Researcher: The target is a DUF3010 family protein from Prolixibacteraceae, possibly just one domain, and the binder is an antibody Fv.

Target sequence: MRTCGIEIVNDTALLLCIEKNENGNVEINRLSAKIKLEEPDNSVHVKEFAATIYACLDEINADAIAILKRQSKGQFSAGALSFKIESVIQCYPNKDVRIVAPATVKAFLRKNPIQIQAKYKYQENALNAAHFSMG

Starting design: VH: QVQLQQWGAGLLKPSETLSLTCGVYGESVRFQPWSWVRQPPGKRLEWIGEIANPGVATYHPSLKSRVTISLDMSKNQFSLNLTSVTAADTAVYFCARPSISNSDDFPPWGQGTLVTVSS VL: DIQMTQSPSFVSASVGDRVTITCRASQGIETYLAWYQQKPGKAPKLVIYAASKLQSGVPSRFSGSGSGTEFTLTISSLQPEDFATYYCQHNDENTSFGQGTKLEIK

Folding the sequences together gives this model.
Amino acid sequence: MRTCGIEIVNDTALLLCIEKNENGNVEINRLSAKIKLEEPDNSVHVKEFAATIYACLDEINADAIAILKRQSKGQFSAGALSFKIESVIQCYPNKDVRIVAPATVKAFLRKNPIQIQAKYKYQENALNAAHFSMG
Amino acid sequence: QVQLQQWGAGLLKPSETLSLTCGVYGESVRFQPWSWVRQPPGKRLEWIGEIANPGVATYHPSLKSRVTISLDMSKNQFSLNLTSVTAADTAVYFCARPSISNSDDFPPWGQGTLVTVSS
Amino acid sequence: DIQMTQSPSFVSASVGDRVTITCRASQGIETYLAWYQQKPGKAPKLVIYAASKLQSGVPSRFSGSGSGTEFTLTISSLQPEDFATYYCQHNDENTSFGQGTKLEIK
């Protein structure tokens, strides 16, 4: 079983995959990505961003895909851009994409502690979403 | 397994542009940030920068004005350009993939290219 | 930017010795620290990640500890192949290496 967790920070989508090996242990898969939406008012760049994300998700071929929900504080320009990125990812045609609340993920992790740690701090939240999605 | 092989000219004159390319085999360059690191002779490793996707790069502040890292999706390669070189840029240059998987036995680095800037 | 400072800069030791190398971060970095081993003319190899996790394929005589701002790499019984330079690195968007610790045979 392979799951993909996604965190959106400003103009960037951070993807991280985990999977169970033959022994039932969870491992971080080497398929991860940082994908930025450049020039968000330019439809060519939005289409290129979408194509890149969808190609990544196709190759990852996860059983579950989850985006960590952004806090809706309509005060931030980067916040508005992150919802555009979220929408583009939700339009992925080949698998359902869930939006998961950070509080729900945190409560789950308290009851089901993660046994592994991301190697880079910027991957931590995506790892948590992926672990939550593995159930 | 992911393997990295790098190439480019290793002897430069001052003010020239250093240009190195790293070929990625066994994985698409669209995954994971890709890094350049250098090591002057007898000195410490210096992180140069990394690139996540075309046009999305982060550079060490001391090099930011002179460095460009690029991805070529069609060739599955990434590259380093460092302009206006001086003797201080003499180093072994490595391309690298950050070690993400906790099951990788040999996280991939390129073989290294000695770049010498003559006087 | 977070600065990584290693000590000592140089260790002279014999096969079988226990060696401890320290790394300090200018700010708290939780456990997002890696240790690399580098032999002359070779690319660095990852030894420890997440401050204390042993990288696959690395001998169990290597161990790491610490959190926050202070970290250690320990080699419990030096082998001939362990003589190398060791670097710590903060693993986040603003990555930096420590200045290195050279471990030489006595």

Where is the site?

Modeller: It spans strands and loops from target Glu27 to Glu38, a helix bearing Cys56 and Glu59, and the stretch from Gln117 to Glu124. Binder residues are marked HC (heavy chain) or LC (light chain), numbered sequentially along each; unmarked residues are the target's. All structures and binding verdicts here are computed, not measured.

Researcher: What does HC R30H + HC S101H + LC E93W do?

Modeller: The calculation strongly disfavors it. In the starting design, our incumbent, HC Arg30 pairs with Glu59, HC Ser101 hydrogen-bonds to Ile28's backbone, and LC Glu93 lies against Tyr122. The mutant has no reliable pose, so the cause is unclear.

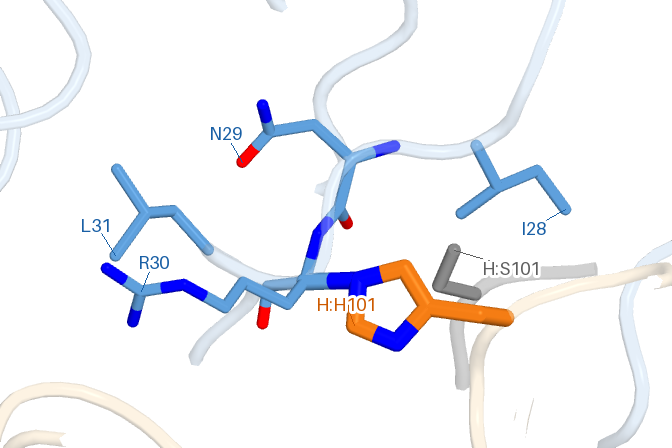
HC S101H near Ile28 and Arg30, with the old side chain gray, the new orange and target residues blue. Throughout, dashed lines are the polar contacts of just the one model drawn; the text counts only contacts that most of the models share.

Researcher: And HC Q32R + LC Q55K?

Modeller: The predicted effect is sharply negative. HC Gln32 hydrogen-bonds to Arg30's backbone, and LC Gln55 to Lys119. No dependable pose emerges, but adding positive charges beside positive residues plausibly causes repulsion.

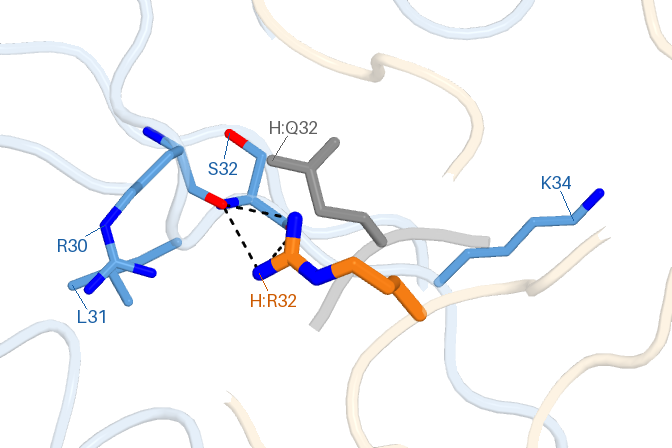
HC Q32R with Arg30, Ser32 and Lys34.

Researcher: How about HC A52K + HC S101R?

Modeller: Expect a much weaker binder. HC Ala52 rests against Lys34 and HC Ser101 against Arg30. The mutant's placement is uncertain; long, positive side chains may crowd and repel these neighbors.

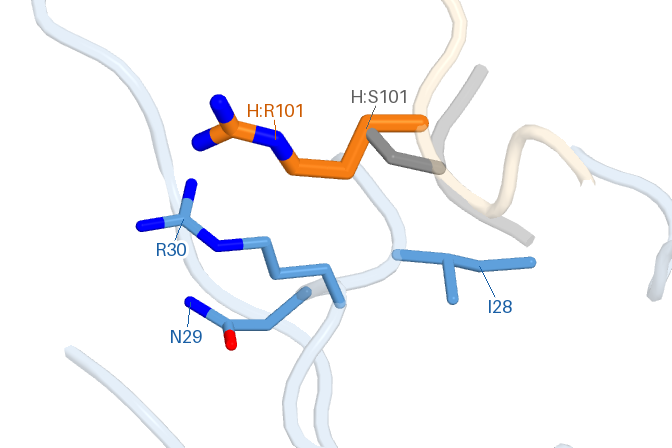
HC S101R with Ile28, Asn29 and Arg30.

Researcher: What about HC S99N + HC N102D + LC N91R?

Modeller: This is favored by the calculation and becomes the incumbent. In CDR-H3, HC Asp102 keeps asparagine's bond to Ile28's backbone and adds a salt bridge to Lys119, while HC Asn99 loses serine's bond to that lysine. LC Arg91 trades bonds with Lys119 and Lys121 for one with Tyr120. The new charge pair may explain the gain, though no change is isolated.

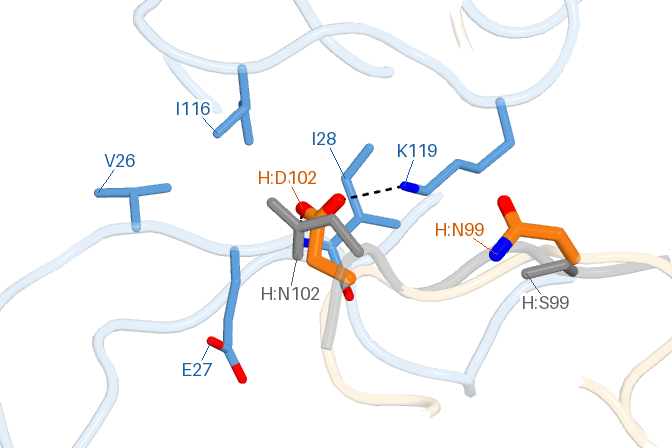
HC N102D + HC S99N with Glu27, Ile28 and Lys119.

Researcher: From there, HC D102S + LC R91G?

Modeller: The predicted effect is negative. HC Ser102 gives up the salt bridge and only grazes Ile28. LC Gly91 gains a backbone bond to Lys121 but has no side chain to offer Tyr120. Either loss could matter.

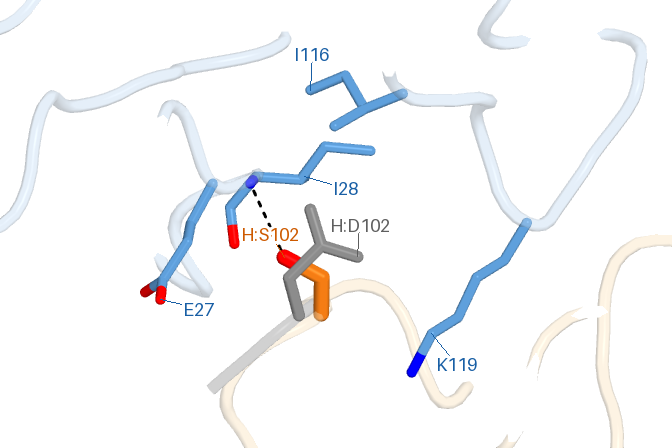
HC D102S with Glu27, Ile28 and Lys119.

Researcher: How does HC V56L + LC T95S fare?

Modeller: It is expected to be a stronger binder, and both changes carry forward. In CDR-H2, HC Val56 touches only Lys36, whereas the longer leucine also reaches Lys34 and Ile35. LC position 95 makes no lasting contact either way, so the added packing is the likelier cause.

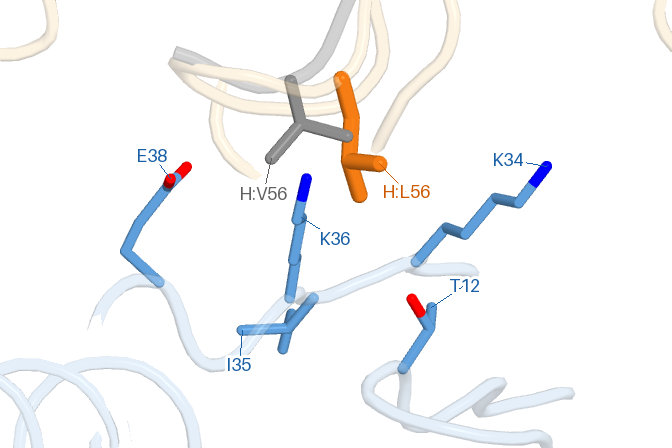
HC V56L with Lys34, Ile35 and Lys36.

Researcher: And HC F31Q + LC R91K?

Modeller: It is heavily disfavored by the calculation. HC Phe31, in CDR-H1, nestles among Leu31, Ser32, Cys56, Glu59 and Ile60; glutamine offers just a hydrogen bond to Glu59, and HC Arg30's salt bridge disappears. LC Lys91 gains contact with Tyr120 and Lys121, which points to the lost ring as the problem.

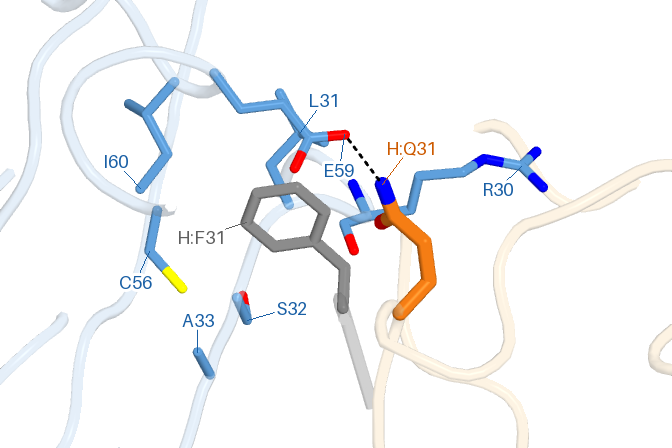
HC F31Q with Leu31, Cys56, Glu59 and Ile60.

Researcher: What happens with LC Y32E + LC E93W?

Modeller: Predicted binding is far weaker, with no trustworthy pose. LC Tyr32 lies along Gln117 and Lys119 to Lys121 and hydrogen-bonds to Glu124, which glutamate might repel. Tryptophan also removes the charge with which LC Glu93 now pairs with Lys34.

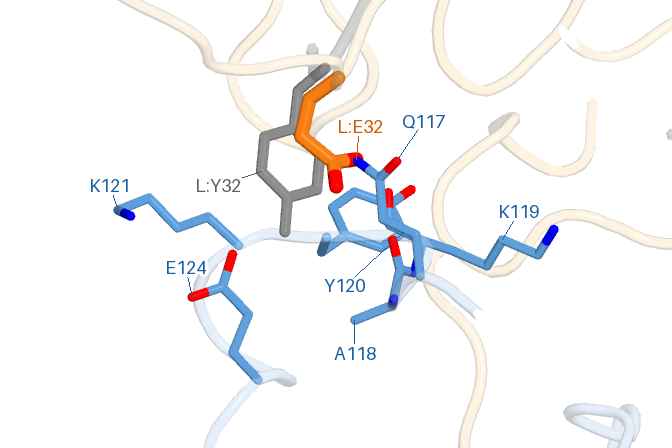
LC Y32E laid onto the earlier design's pose, with Gln117 through Lys121 and Glu124.

Researcher: Take HC F31K + HC G55L + HC L56I.

Modeller: The predicted effect is strongly negative. HC Lys31 forms a salt bridge to Glu59 but loses the ring's packing. HC Leu55 reaches Glu48, where glycine only brushes Lys36 and Glu38, and HC Ile56 retains just Lys36. A charge pair seems a poor trade for that packing.

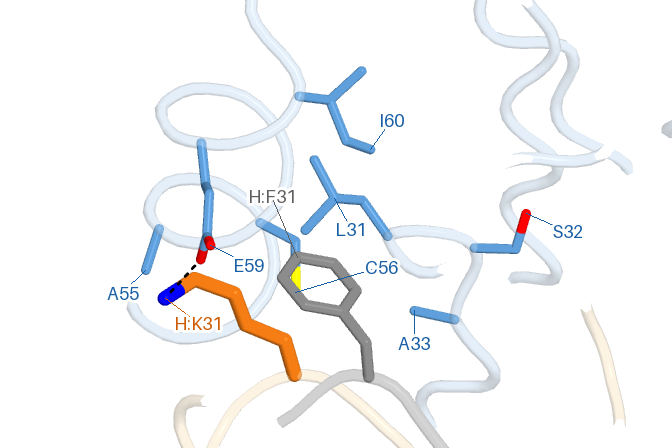
HC F31K with Leu31, Cys56, Glu59 and Ile60.

Researcher: And HC R30L + HC D102T?

Modeller: The calculation disfavors it. HC Leu30 still touches Cys56, and HC Thr102 still bonds to Ile28, but these neutral residues lose the salt bridges to Glu59 and Lys119, a likely cost.

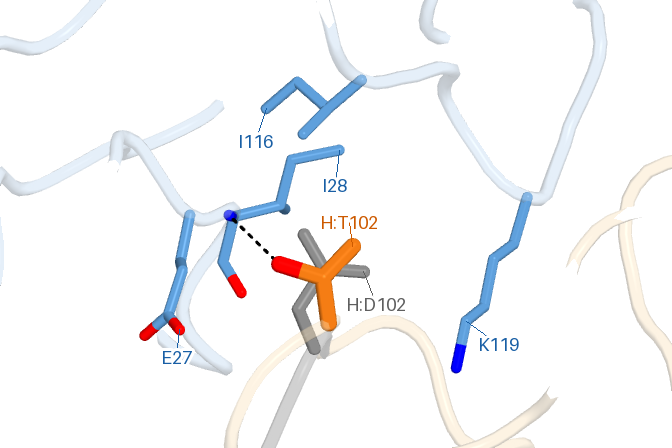
HC D102T with Glu27, Ile28 and Lys119.

Researcher: What of HC R30W + HC E50L?

Modeller: A much weaker binder is expected. HC Trp30 leans on Thr52 in place of arginine's pairing with Glu59. HC Leu50 loses glutamate's hydrogen bond to Tyr120 and finds no stable partner. Hydrophobic bulk apparently cannot replace these polar links.

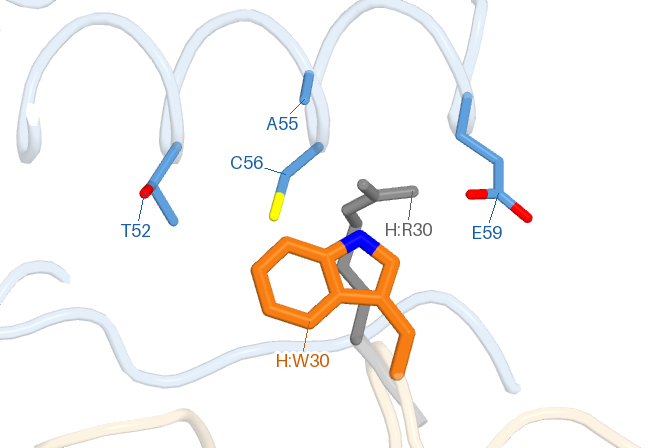
HC R30W with Thr52, Cys56 and Glu59.

Researcher: How about HC R30I + HC L56D + HC D102S?

Modeller: This one is strongly disfavored by the calculation. HC Ile30 meets Thr52 and Cys56, and HC Ser102 keeps the bonds to Ile28, yet both salt bridges go. HC Asp56 shrinks leucine's contacts to Lys36, without forming a charge pair.

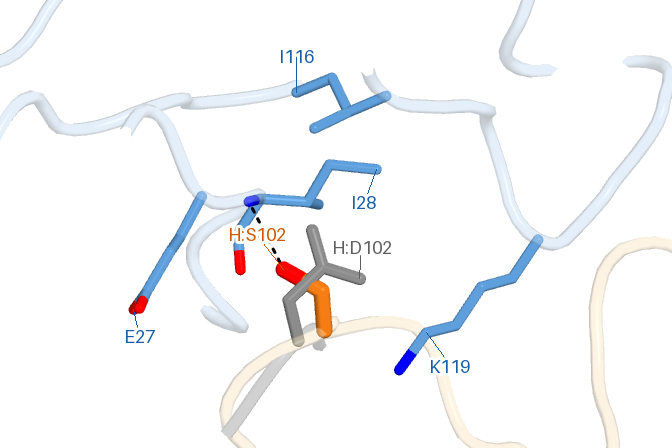
HC D102S with Glu27, Ile28 and Lys119.

Researcher: And HC F31Y + HC D102R?

Modeller: The predicted effect is large and negative, and the pose is unresolved. Tyrosine adds a hydroxyl to a well-packed ring, while arginine puts positive charge where aspartate pairs with Lys119. Either might be responsible.

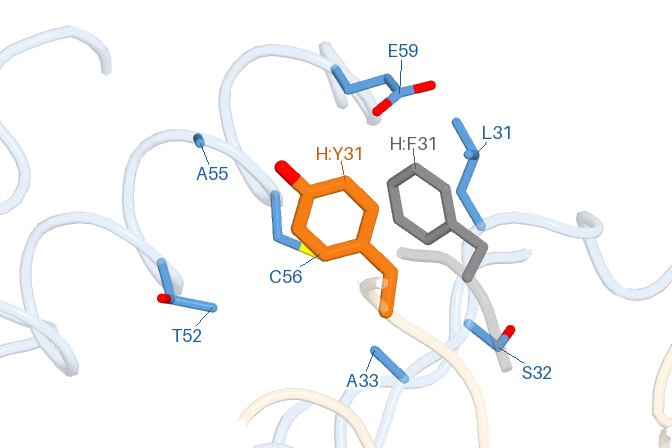
HC F31Y with Leu31, Cys56 and Glu59.

Researcher: What does HC N99E + LC R91N give?

Modeller: An expected binder that is far weaker. HC position 99 only skims Lys119 before and after. LC Asn91 bonds to Lys119's backbone and packs against Tyr120, which the incumbent's arginine hardly meets. These contacts don't explain the drop.

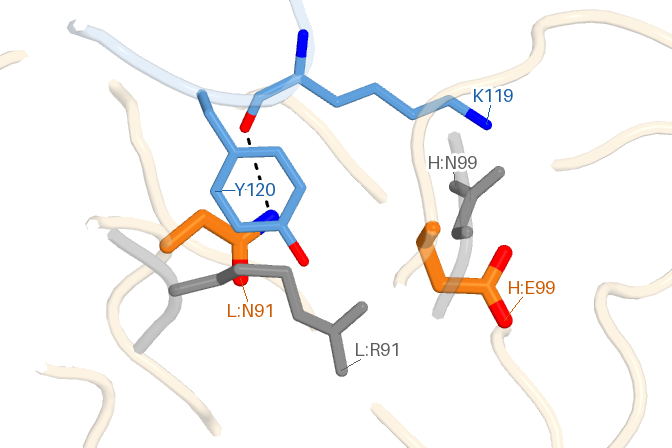
LC R91N + HC N99E with Lys119 and Tyr120.

Researcher: And HC S101V + LC E30N?

Modeller: It is disfavored by the calculation. HC Val101 touches Asn29 and Arg30 just as serine does. LC Asn30 escapes glutamate's unfavorable closeness to Glu124 but forfeits the salt bridge to Lys121, perhaps the greater effect.

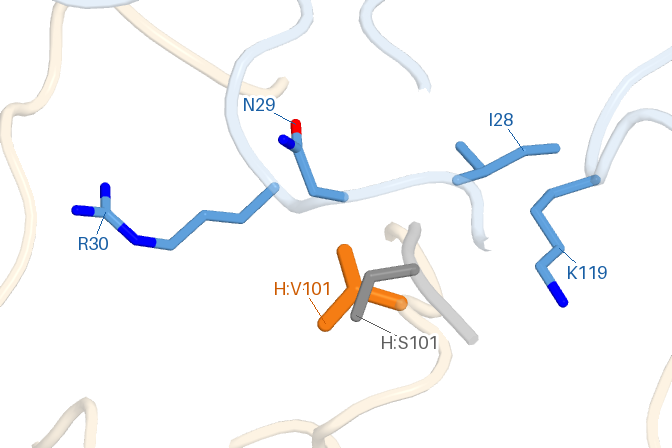
HC S101V with Asn29, Arg30 and Lys119.

Researcher: What about HC V29F + HC A52S?

Modeller: The predicted effect is positive, making this the incumbent. HC Ser52 keeps alanine's packing on Lys34 and adds a hydrogen bond to its backbone. HC Phe31 also bonds to that backbone, exchanging Leu31 and Ser32 for Thr52. HC position 29 has no persistent target contact, though phenylalanine might reshape the loop, so the credit is uncertain.

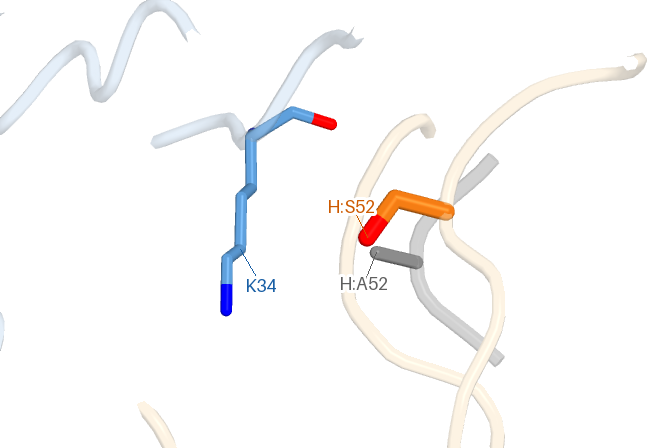
HC A52S with Lys34.

Researcher: Which design is best overall?

Modeller: That one, expected to bind far more strongly than the start, with a confidently predicted interface. It carries HC V29F + HC A52S + HC V56L + HC S99N + HC N102D + LC N91R + LC T95S.

Final design: VH: QVQLQQWGAGLLKPSETLSLTCGVYGESFRFQPWSWVRQPPGKRLEWIGEISNPGLATYHPSLKSRVTISLDMSKNQFSLNLTSVTAADTAVYFCARPNISDSDDFPPWGQGTLVTVSS VL: DIQMTQSPSFVSASVGDRVTITCRASQGIETYLAWYQQKPGKAPKLVIYAASKLQSGVPSRFSGSGSGTEFTLTISSLQPEDFATYYCQHRDENSSFGQGTKLEIK

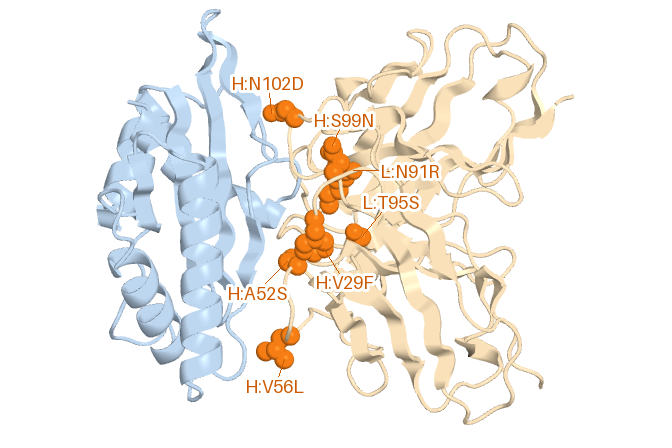
The final complex, target pale blue and binder pale orange, with side chains that differ from the start as orange spheres.

Researcher: So what does this target want?

Modeller: Changes always come in groups, so single-position preferences are inferences. The predictions favor complementary charges: HC Arg30 for Glu59, HC Asp102 for Lys119, LC Glu30 for Lys121, and HC Glu50 and LC Glu93 for Lys34. They favor aromatic packing by HC Phe31 against the Cys56 helix and by LC Tyr32 around Tyr120. Small serines suit HC positions 52 and 101, leucine suits HC 56, now beside Glu38, and LC Arg91 is retained against Tyr120. They disfavor new positive charges facing Arg30, Lys34 or Lys119, polar replacements for those rings, and neutral side chains in place of the salt bridges.